The target is a lipoyl-binding domain-containing protein.

Target sequence: MAEEVHAEIVASVLEVLVKKGDAIAAGDTIVLLESMKMEIPVLAEVAGTIGDVSVSVGDVIQAGDLIAVIDD

Starting antibody Fv, numbered sequentially along each chain: VH: EVQLVESGAEVKKPGSSVKVSCKASGDTPRIYVDSWVRQAPGQGLEWMGGIVPYLGTTNYAQKFQGRVTITADESTSTAYMELSSLRSEDTAVYYCARSDLGNIDPDSNTAGLDVWGQGTTVTVSS VL: QSALTQPASVSGSLGQSVTISCTGSSSDIGDLEFVSWYQQHPGKAPNLMIYDTIRASGVSNRFSGSKSGNTASLTISGLQAEDEADYYCSSHESMTNLVFGGGTKLTVL

Backbone model:
């Protein structure tokens, strides 16, 4: 069914590279985060269709926060 | 929480290499930065470099570029720092330290080196 | 070379306050974003006290960090004998590069 993508770090959102309805492959970048002056890509672990995107550029997120949902 | 335990003290000759290990135990985050910091006798702290295993990247301070190699083996939860072409001025205590990027205040979007190993004394003498 | 300047030493009497400064050396180097402070007792590993202006877990509220312009400050109030130690600031010089200040020896009189 759906796969939830959660943040694993404290970071700010630099870019959101997907939108609802996008096809996505495993290894594709969903968002680009910044933490400790490093750019950290959050990668899809499964292929599917983006069902929801819960973050926006400029958001500060914490570990555990929902980033996106991938529907199969 | 995480604990870092470093390998034992080393006595080395000039021109040789040393490889210090840093084993993590406890609840290890998936995304973290391991740094290596040294301190010569009576001197201040000196950052040597760091590794971000999630990104597969390493960075080195320019002073050590070409002589230092930092690696990680996630299967054994161990980081390594190897310093080659040793000289007497490389005599120091070598610390590993970790920043857990998931365990900081989100408003600052930053972390410090919040877990430290006990330090490994490396003595370079003929 | 260090881009962060600290006084070599400071002193204060029991129960008083001291402030240790950490100043960036020029506008051409990484500025004082995300300055951290470490305490180091003799023979021990450093201990994180402050990251940015936030106390690390378990650190007494006698320790506070602040930043104004190109200078960060560590203030220790209610000085106790165990506060006698070396104190280092650090800053990010680049995306993944840390720089330490030269250190400040705090003597408690």
């Amino acid at each position: 069914m759906a796969e939830e993508v959660h943040a694993e770090i404290v970071a700010s959102v630099l870019e959101v590279l997907v939108k609802k309805g996008d096809a996505i492959a495993a290894g594709d970048t969903i968002v680009l985060l910044e933490s400790m002056k490093m750019e950290i890509p959050v990668l899809a672990e499964v292929a599917g269709t983006i069902g929801d995107v819960s973050v926006s550029v400029g958001d500060v997120i914490q570990a555990g926060d929902l980033i996106a949902v991938i529907d199969d | 929480e995480v604990q870092l335990v470093e390998s034992g003290a080393e006595v080395k000759k000039p021109g040789s290499s040393v490889k210090v290990s840093c084993k993590a135990s406890g609840d290890t985050p998936r995304i973290y930065v391991d740094s290596w910091v040294r301190q010569a006798p009576g001197q201040g702290l000196e950052w040597m470099g760091g590794i971000v295993p999630y990104l597969g990247t390493t960075n080195y301070a320019q002073k050590f570029q070409g002589r230092v190699t930092i690696t990680a083996d996630e299967s054994t939860s161990t980081a390594y720092m190897e310093l080659s072409s040793l000289r007497s001025e490389d005599t120091a205590v070598y610390y590993c330290a970790r920043s857990d990027l998931g365990n900081i205040d989100p408003d600052s979007n930053t972390a410090g080196l919040d877990v430290w190993g006990q330090g490994t004394t490396v003595t370079v003498s003929s | 070379q260090s881009a962060l300047t600290q006084p070599a030493s400071v002193s204060g009497s029991l129960g008083q306050s001291v402030t240790i400064s950490c100043t960036g050396s020029s506008s051409d180097i990484g500025d004082l974003e995300f300055v951290s402070w470490y305490q180091q007792h003799p023979g021990k590993a450093p201990n994180l006290m402050i990251y940015d202006t936030i106390r690390a877990s378990g650190v007494s509220n006698r320790f506070s960090g602040s930043k104004s312009g190109n200078t960060a400050s560590l203030t220790i109030s209610g000085l106790q004998a165990e506060d006698e130690a070396d104190y280092y600031c650090s800053s990010h010089e680049s995306m993944t590069n840390l720089v330490f200040g030269g250190g400040t020896k705090l003597t408690v009189l």

All structures and outcomes here are computed predictions, not measurements.

## Variant 1: VH 54

Y to V at VH position 54 shows reduced predicted binding. In CDR-H2, Y54 rests against target I40 and hydrogen-bonds to the backbone of target P41. A valine side chain cannot make that bond, a plausible cause, though the variant cannot be placed reliably. The starting design remains the parent, the best design so far.

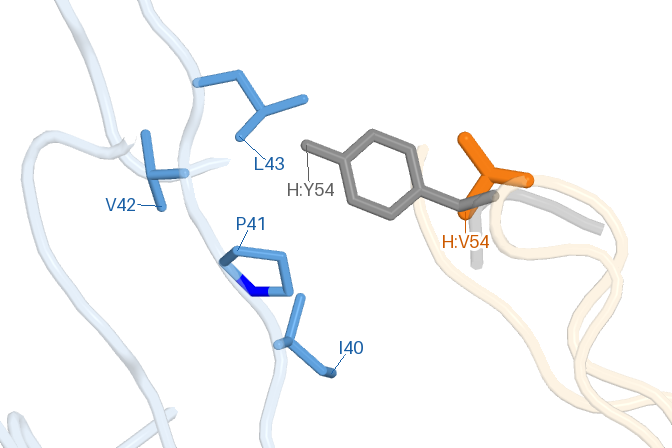
Y to V at VH 54, overlaid on the parent's pose, with the old side chain gray, the new one orange and target I40, P41, V42 and L43 blue. Only one of the repeated predictions is pictured each time, with dashes for its possible hydrogen bonds; the text goes by what most predictions agree on, which may be fewer bonds.

## Variant 2: VH 104

With I to M at VH position 104, the Fv is predicted to bind more avidly than the parent. Both side chains reach target V10 from CDR-H3. Elsewhere, VL M95 gains a backbone hydrogen bond with target M36 and contact with target I40, so flexible methionine may let the Fv settle better. This becomes the parent.

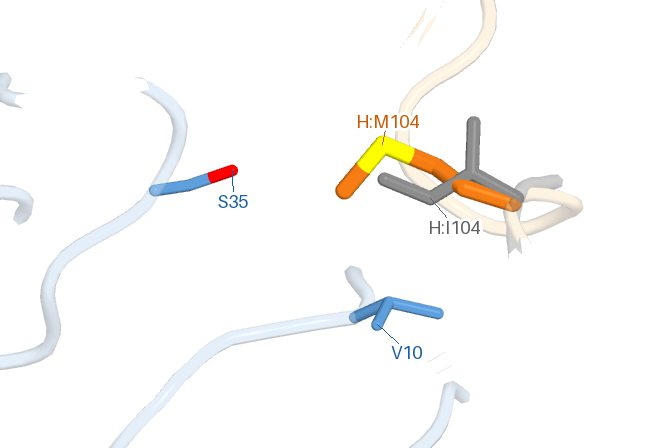
I to M at VH 104, with target V10 and S35.

## Variant 3: VH 105

Computed binding after D to S at VH position 105 is on par with the parent's. Either CDR-H3 residue only grazes target V10, suggesting that the charge matters little. The parent stays.

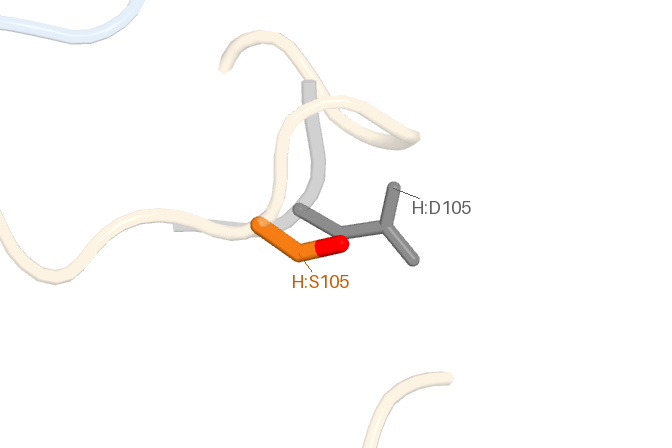
D to S at VH 105, with no target residue near enough to draw.

## Variant 4: VH 101, VL 34

Carrying L to F at VH position 101 and F to K at VL position 34, this variant is modelled to bind about as strongly as the parent. VH F101 keeps leucine's contact with target I9 and backbone bond with V10, and adds M36. In CDR-L1, VL K34 gives up target M36 and K37, and VL E33 loses its salt bridge to K37. Gains and losses may cancel, and neither mutation is kept.

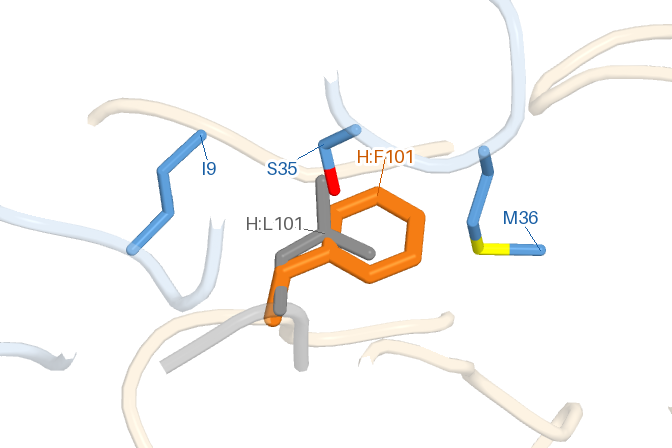
L to F at VH 101, with target I9, S35 and M36.

## Variant 5: VH 55 and 106

Introducing L to Y at VH position 55 and P to Y at VH position 106 is expected to lower binding sharply. In the parent, VH L55 meets target I40 and VH P106 meets target Q62. Tyrosine may be too bulky at either site, but the variant's placement is too uncertain to tell. Both mutations are dropped.

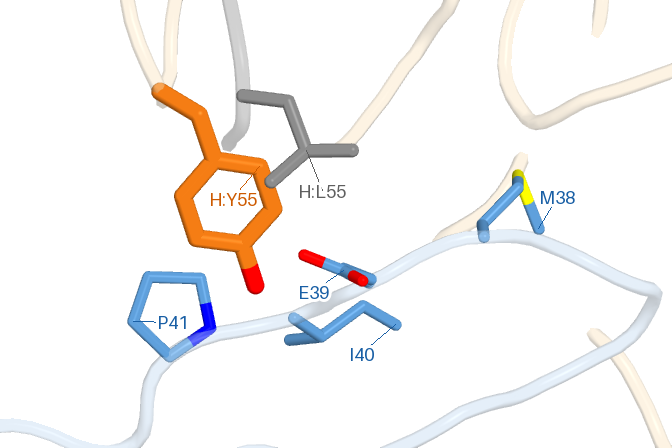
L to Y at VH 55, with target M38, E39, I40 and P41.

## Variant 6: VL 95

M to L at VL position 95 shows greatly improved predicted binding. This CDR-L3 residue keeps its backbone bond with target M36 and packing against M36 and M38, while releasing S35 and I40. VH I31 now meets target I40, and VL T96 meets target M38. Shorter, branched leucine may fit the target's methionines more snugly and let neighbours close in. This becomes the parent.

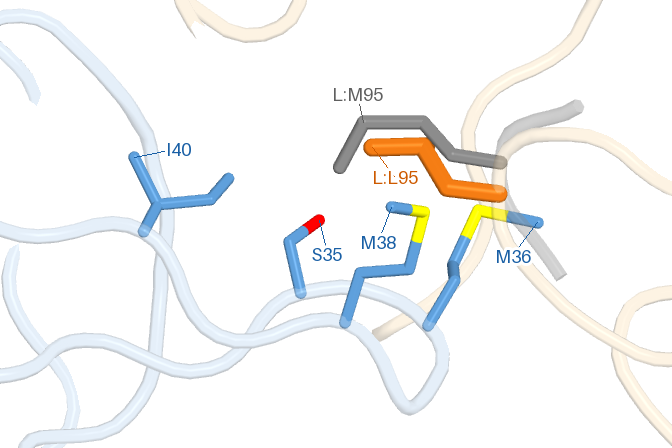
M to L at VL 95, with target S35, M36, M38 and I40.

## Variant 7: VH 111, VL 34

With A to P at VH position 111 and F to Q at VL position 34, the Fv is predicted to bind less avidly than the parent. VH P111 presses on target M36, which alanine only brushed. VL Q34 keeps target M36 but loses K37, and VL T96 leaves target M38. The losses apparently outweigh the added packing, and the parent stays.

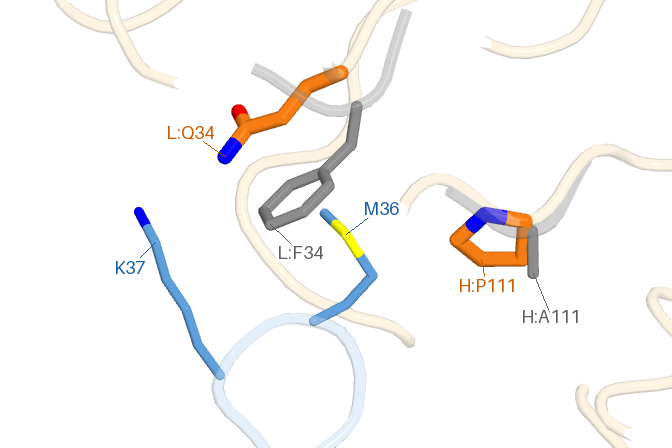
A to P at VH 111 and F to Q at VL 34, with target M36 and K37.

## Variant 8: VH 104 and 110

Computed binding after M to I at VH position 104 and T to Y at VH position 110 is far worse than the parent's. VH I104 still meets target V10, and VH Y110 turns a marginal contact with target M36 into packing. These contacts do not explain the drop, though undoing variant 2 may contribute. Neither mutation is kept.

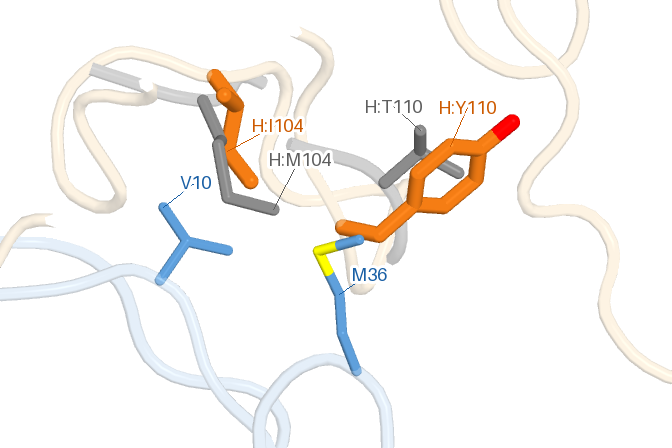
M to I at VH 104 and T to Y at VH 110, with target V10 and M36.

## Variant 9: VL 34

Carrying only F to Q at VL position 34, this variant is modelled to bind much less strongly than the parent. Contact with target M36 survives, but that with K37 goes. Polar glutamine probably cannot replace a ring lying against lysine's hydrocarbon stem. The milder drop in variant 7 suggests that VH P111 partly compensates there. F34 stays.

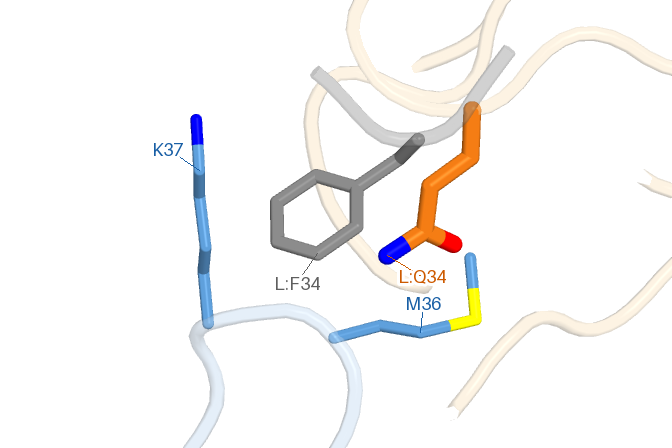
F to Q at VL 34, with target M36 and K37.

## Variant 10: VL 33 and 96

Introducing E to W at VL position 33 and T to M at VL position 96 is expected to lower binding greatly. Tryptophan removes the salt bridge to target K37 and finds no stable partner, while VL F34 also loses that lysine. VL M96 meets target M38 as threonine did. Losing the charge pair is the likelier cause, though it is not isolated. The parent stays.

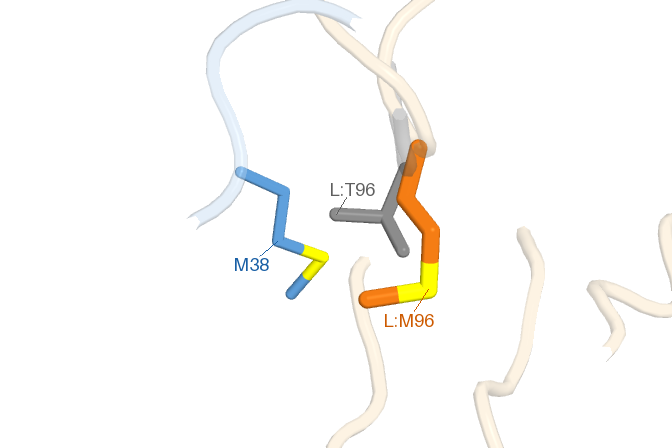
T to M at VL 96, with target M38.

## Variant 11: VH 102

G to A at VH position 102 shows essentially unchanged predicted binding. Both residues skim target E8, I9, V10 and A63, so the extra methyl seems tolerated but unproductive. It is not carried forward.

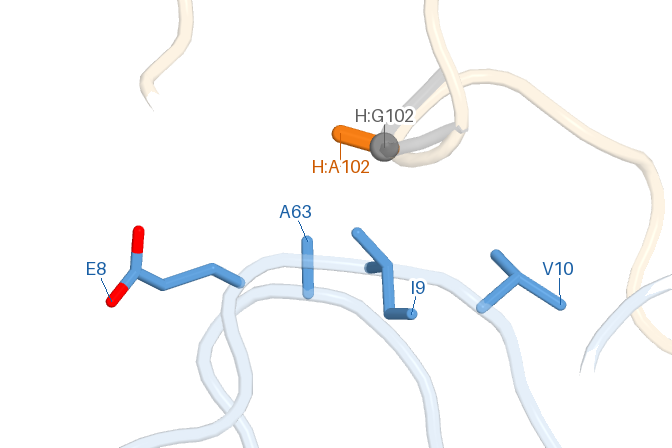
G to A at VH 102, with target E8, I9, V10 and A63.

## Variant 12: VL 92

With H to Y at VL position 92, the Fv is predicted to bind far less avidly than the parent. Either ring touches target M36, but VL L95 loses its backbone bond to that residue and VL T96 loses target M38. The larger ring may push CDR-L3 out of position. H92 stays.

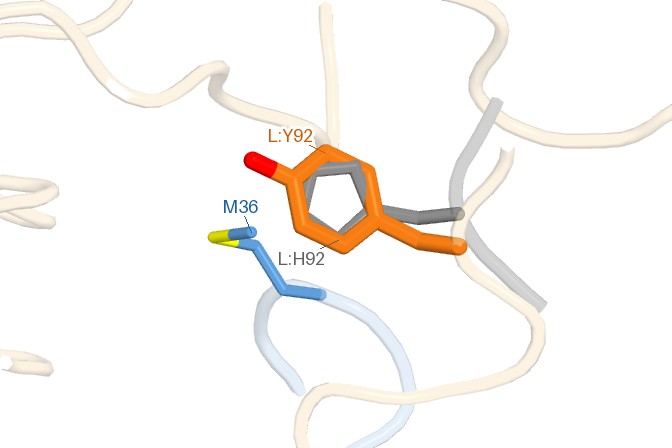
H to Y at VL 92, with target M36.

## Variant 13: VH 101

Computed binding after L to M at VH position 101 is far worse than the parent's. Packing against target I9 and the backbone bond with V10 persist, while VH I31 loses target I40. Leucine's shape may matter, but the contacts hardly explain so large a drop. L101 stays.

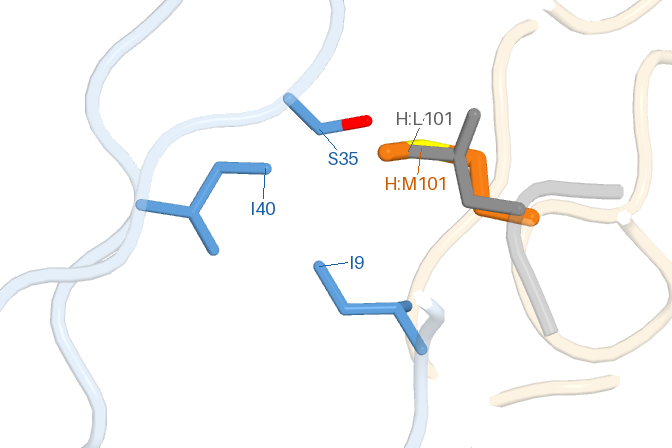
L to M at VH 101, with target I9, S35 and I40.

## Variant 14: VH 101 and 108

Carrying L to F at VH position 101 and S to I at VH position 108, this variant is modelled to bind much less strongly than the parent. VH F101 adds target S35, M36 and M38, while VH I108 loses serine's faint touch on target V10. VL loses F34's packing and L95's backbone bond with target M36, plus T96's contact with target M38. Phenylalanine may crowd VL in this background, although variant 4 tolerates it. Both mutations are dropped.

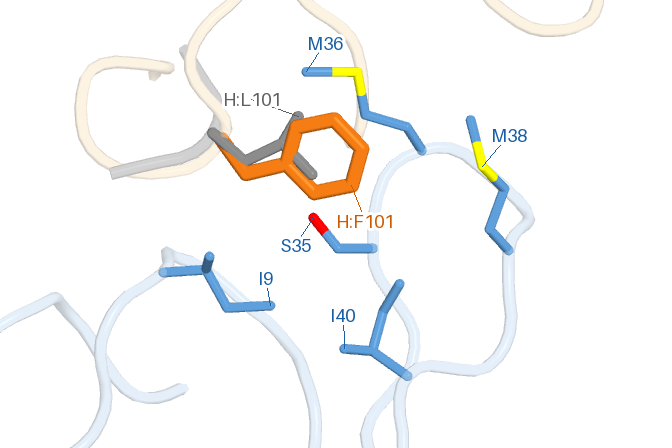
L to F at VH 101, with target I9, S35, M36, M38 and I40.

## Variant 15: VH 105 and 109

Introducing D to S at VH position 105 and N to L at VH position 109 is expected to raise binding. VH S105 stays at the fringe of target V10. Where asparagine grazed target M36, VH L109 lies against target A11, and VH A111 now packs against M36. Since the serine alone is neutral in variant 3, on an earlier parent, the hydrophobic leucine probably supplies the gain. Both mutations enter the parent.

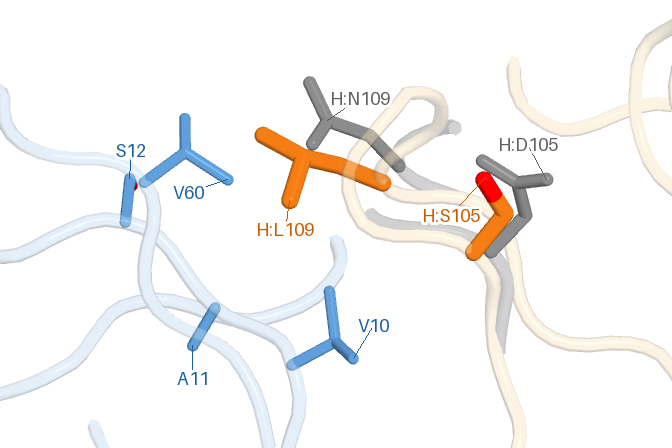
D to S at VH 105 and N to L at VH 109, with target V10, A11, S12 and V60.

## Variant 16: VH 110, VL 96

T to N at VH position 110 with T to Y at VL position 96 shows reduced predicted binding. VH 110 remains peripheral, and VL 96 still meets target M38. VH contacts around the target's methionines shift, however, and VL F34 and H92 both lose target M36, perhaps because of tyrosine's bulk. The parent stays.

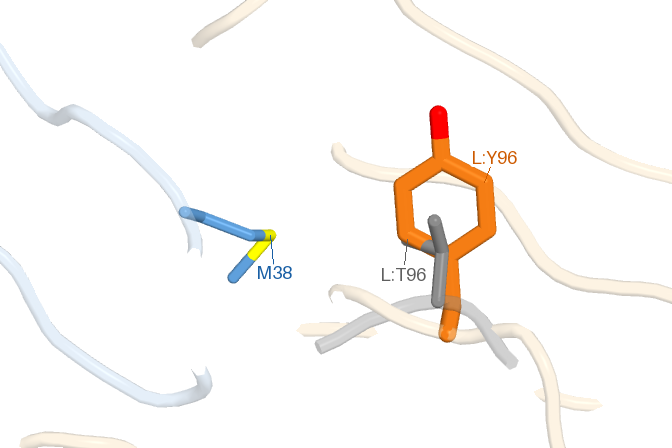
T to Y at VL 96, with target M38.

## Variant 17: VH 101 and 104

With L to I at VH position 101 and M to F at VH position 104, the Fv is predicted to bind far less avidly than the parent. VH I101 keeps target I9 but loses the backbone bond with V10, and VH F104 scarcely reaches V10, where methionine packed. Branching near the backbone, a rigid ring or both may distort the loop. Neither mutation is kept.

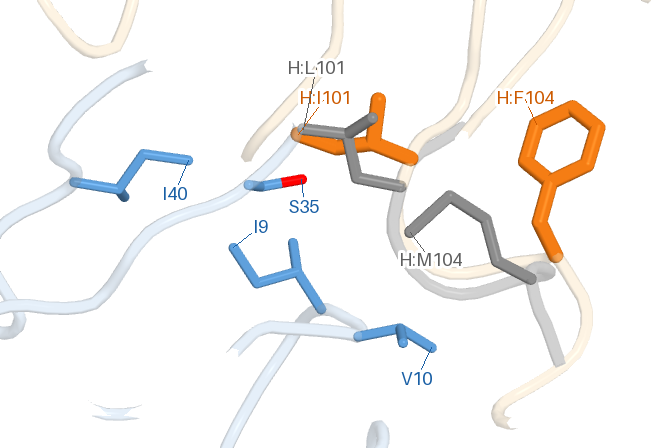
L to I at VH 101 and M to F at VH 104, with target I9, V10, S35 and I40.

## Variant 18: VH 109

Computed binding after L to V at VH position 109 is worse than the parent's. The residue trades target A11 for S35, suggesting that valine is too short to reach leucine's site. L109 stays.

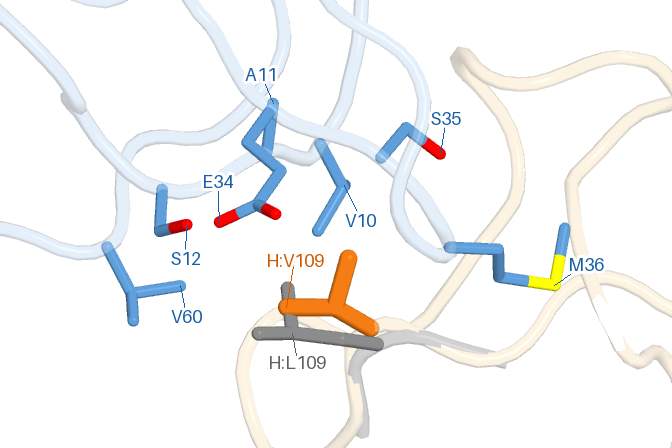
L to V at VH 109, with target residues including A11 and S35.

## Overall best and target preferences

Variant 15 is the best design, with far better predicted binding than the start. It carries I to M at VH 104, D to S at VH 105, N to L at VH 109 and M to L at VL 95.

Final sequence: VH: EVQLVESGAEVKKPGSSVKVSCKASGDTPRIYVDSWVRQAPGQGLEWMGGIVPYLGTTNYAQKFQGRVTITADESTSTAYMELSSLRSEDTAVYYCARSDLGNMSPDSLTAGLDVWGQGTTVTVSS VL: QSALTQPASVSGSLGQSVTISCTGSSSDIGDLEFVSWYQQHPGKAPNLMIYDTIRASGVSNRFSGSKSGNTASLTISGLQAEDEADYYCSSHESLTNLVFGGGTKLTVL

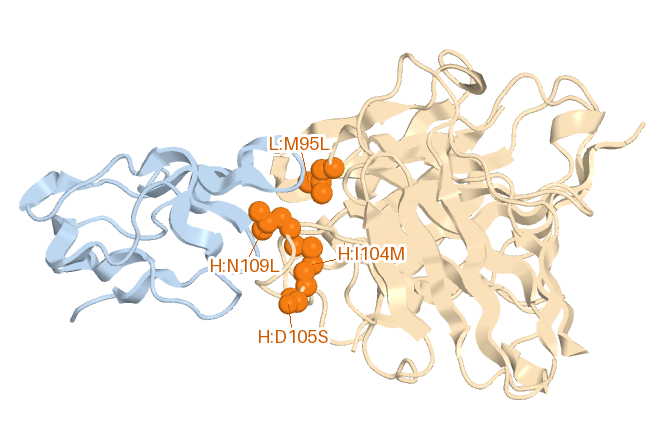
The final complex, with the target pale blue, the binder pale orange and side chains that differ from the start as orange spheres.

The predictions favor closely fitted hydrophobic side chains on two target patches. Along target I9 to A11, they favor leucine at VH 101 with its backbone bond intact, flexible methionine at VH 104 and leucine at VH 109. Around target M36 to M38, they favor leucine at VL 95, a compact histidine ring at VL 92, an aromatic ring at VL 34 and, less certainly, an acid at VL 33 and small threonine at VL 96.

Outside these patches, tyrosine is preferred to valine at VH 54, against target I40 and P41. VH R30, never varied, forms salt bridges with target E8 and E45. The predictions argue against reshaping VH 101, giving up contacts with target K37, or adding bulk that displaces VL from target M36, even when the new side chain itself touches more of the target.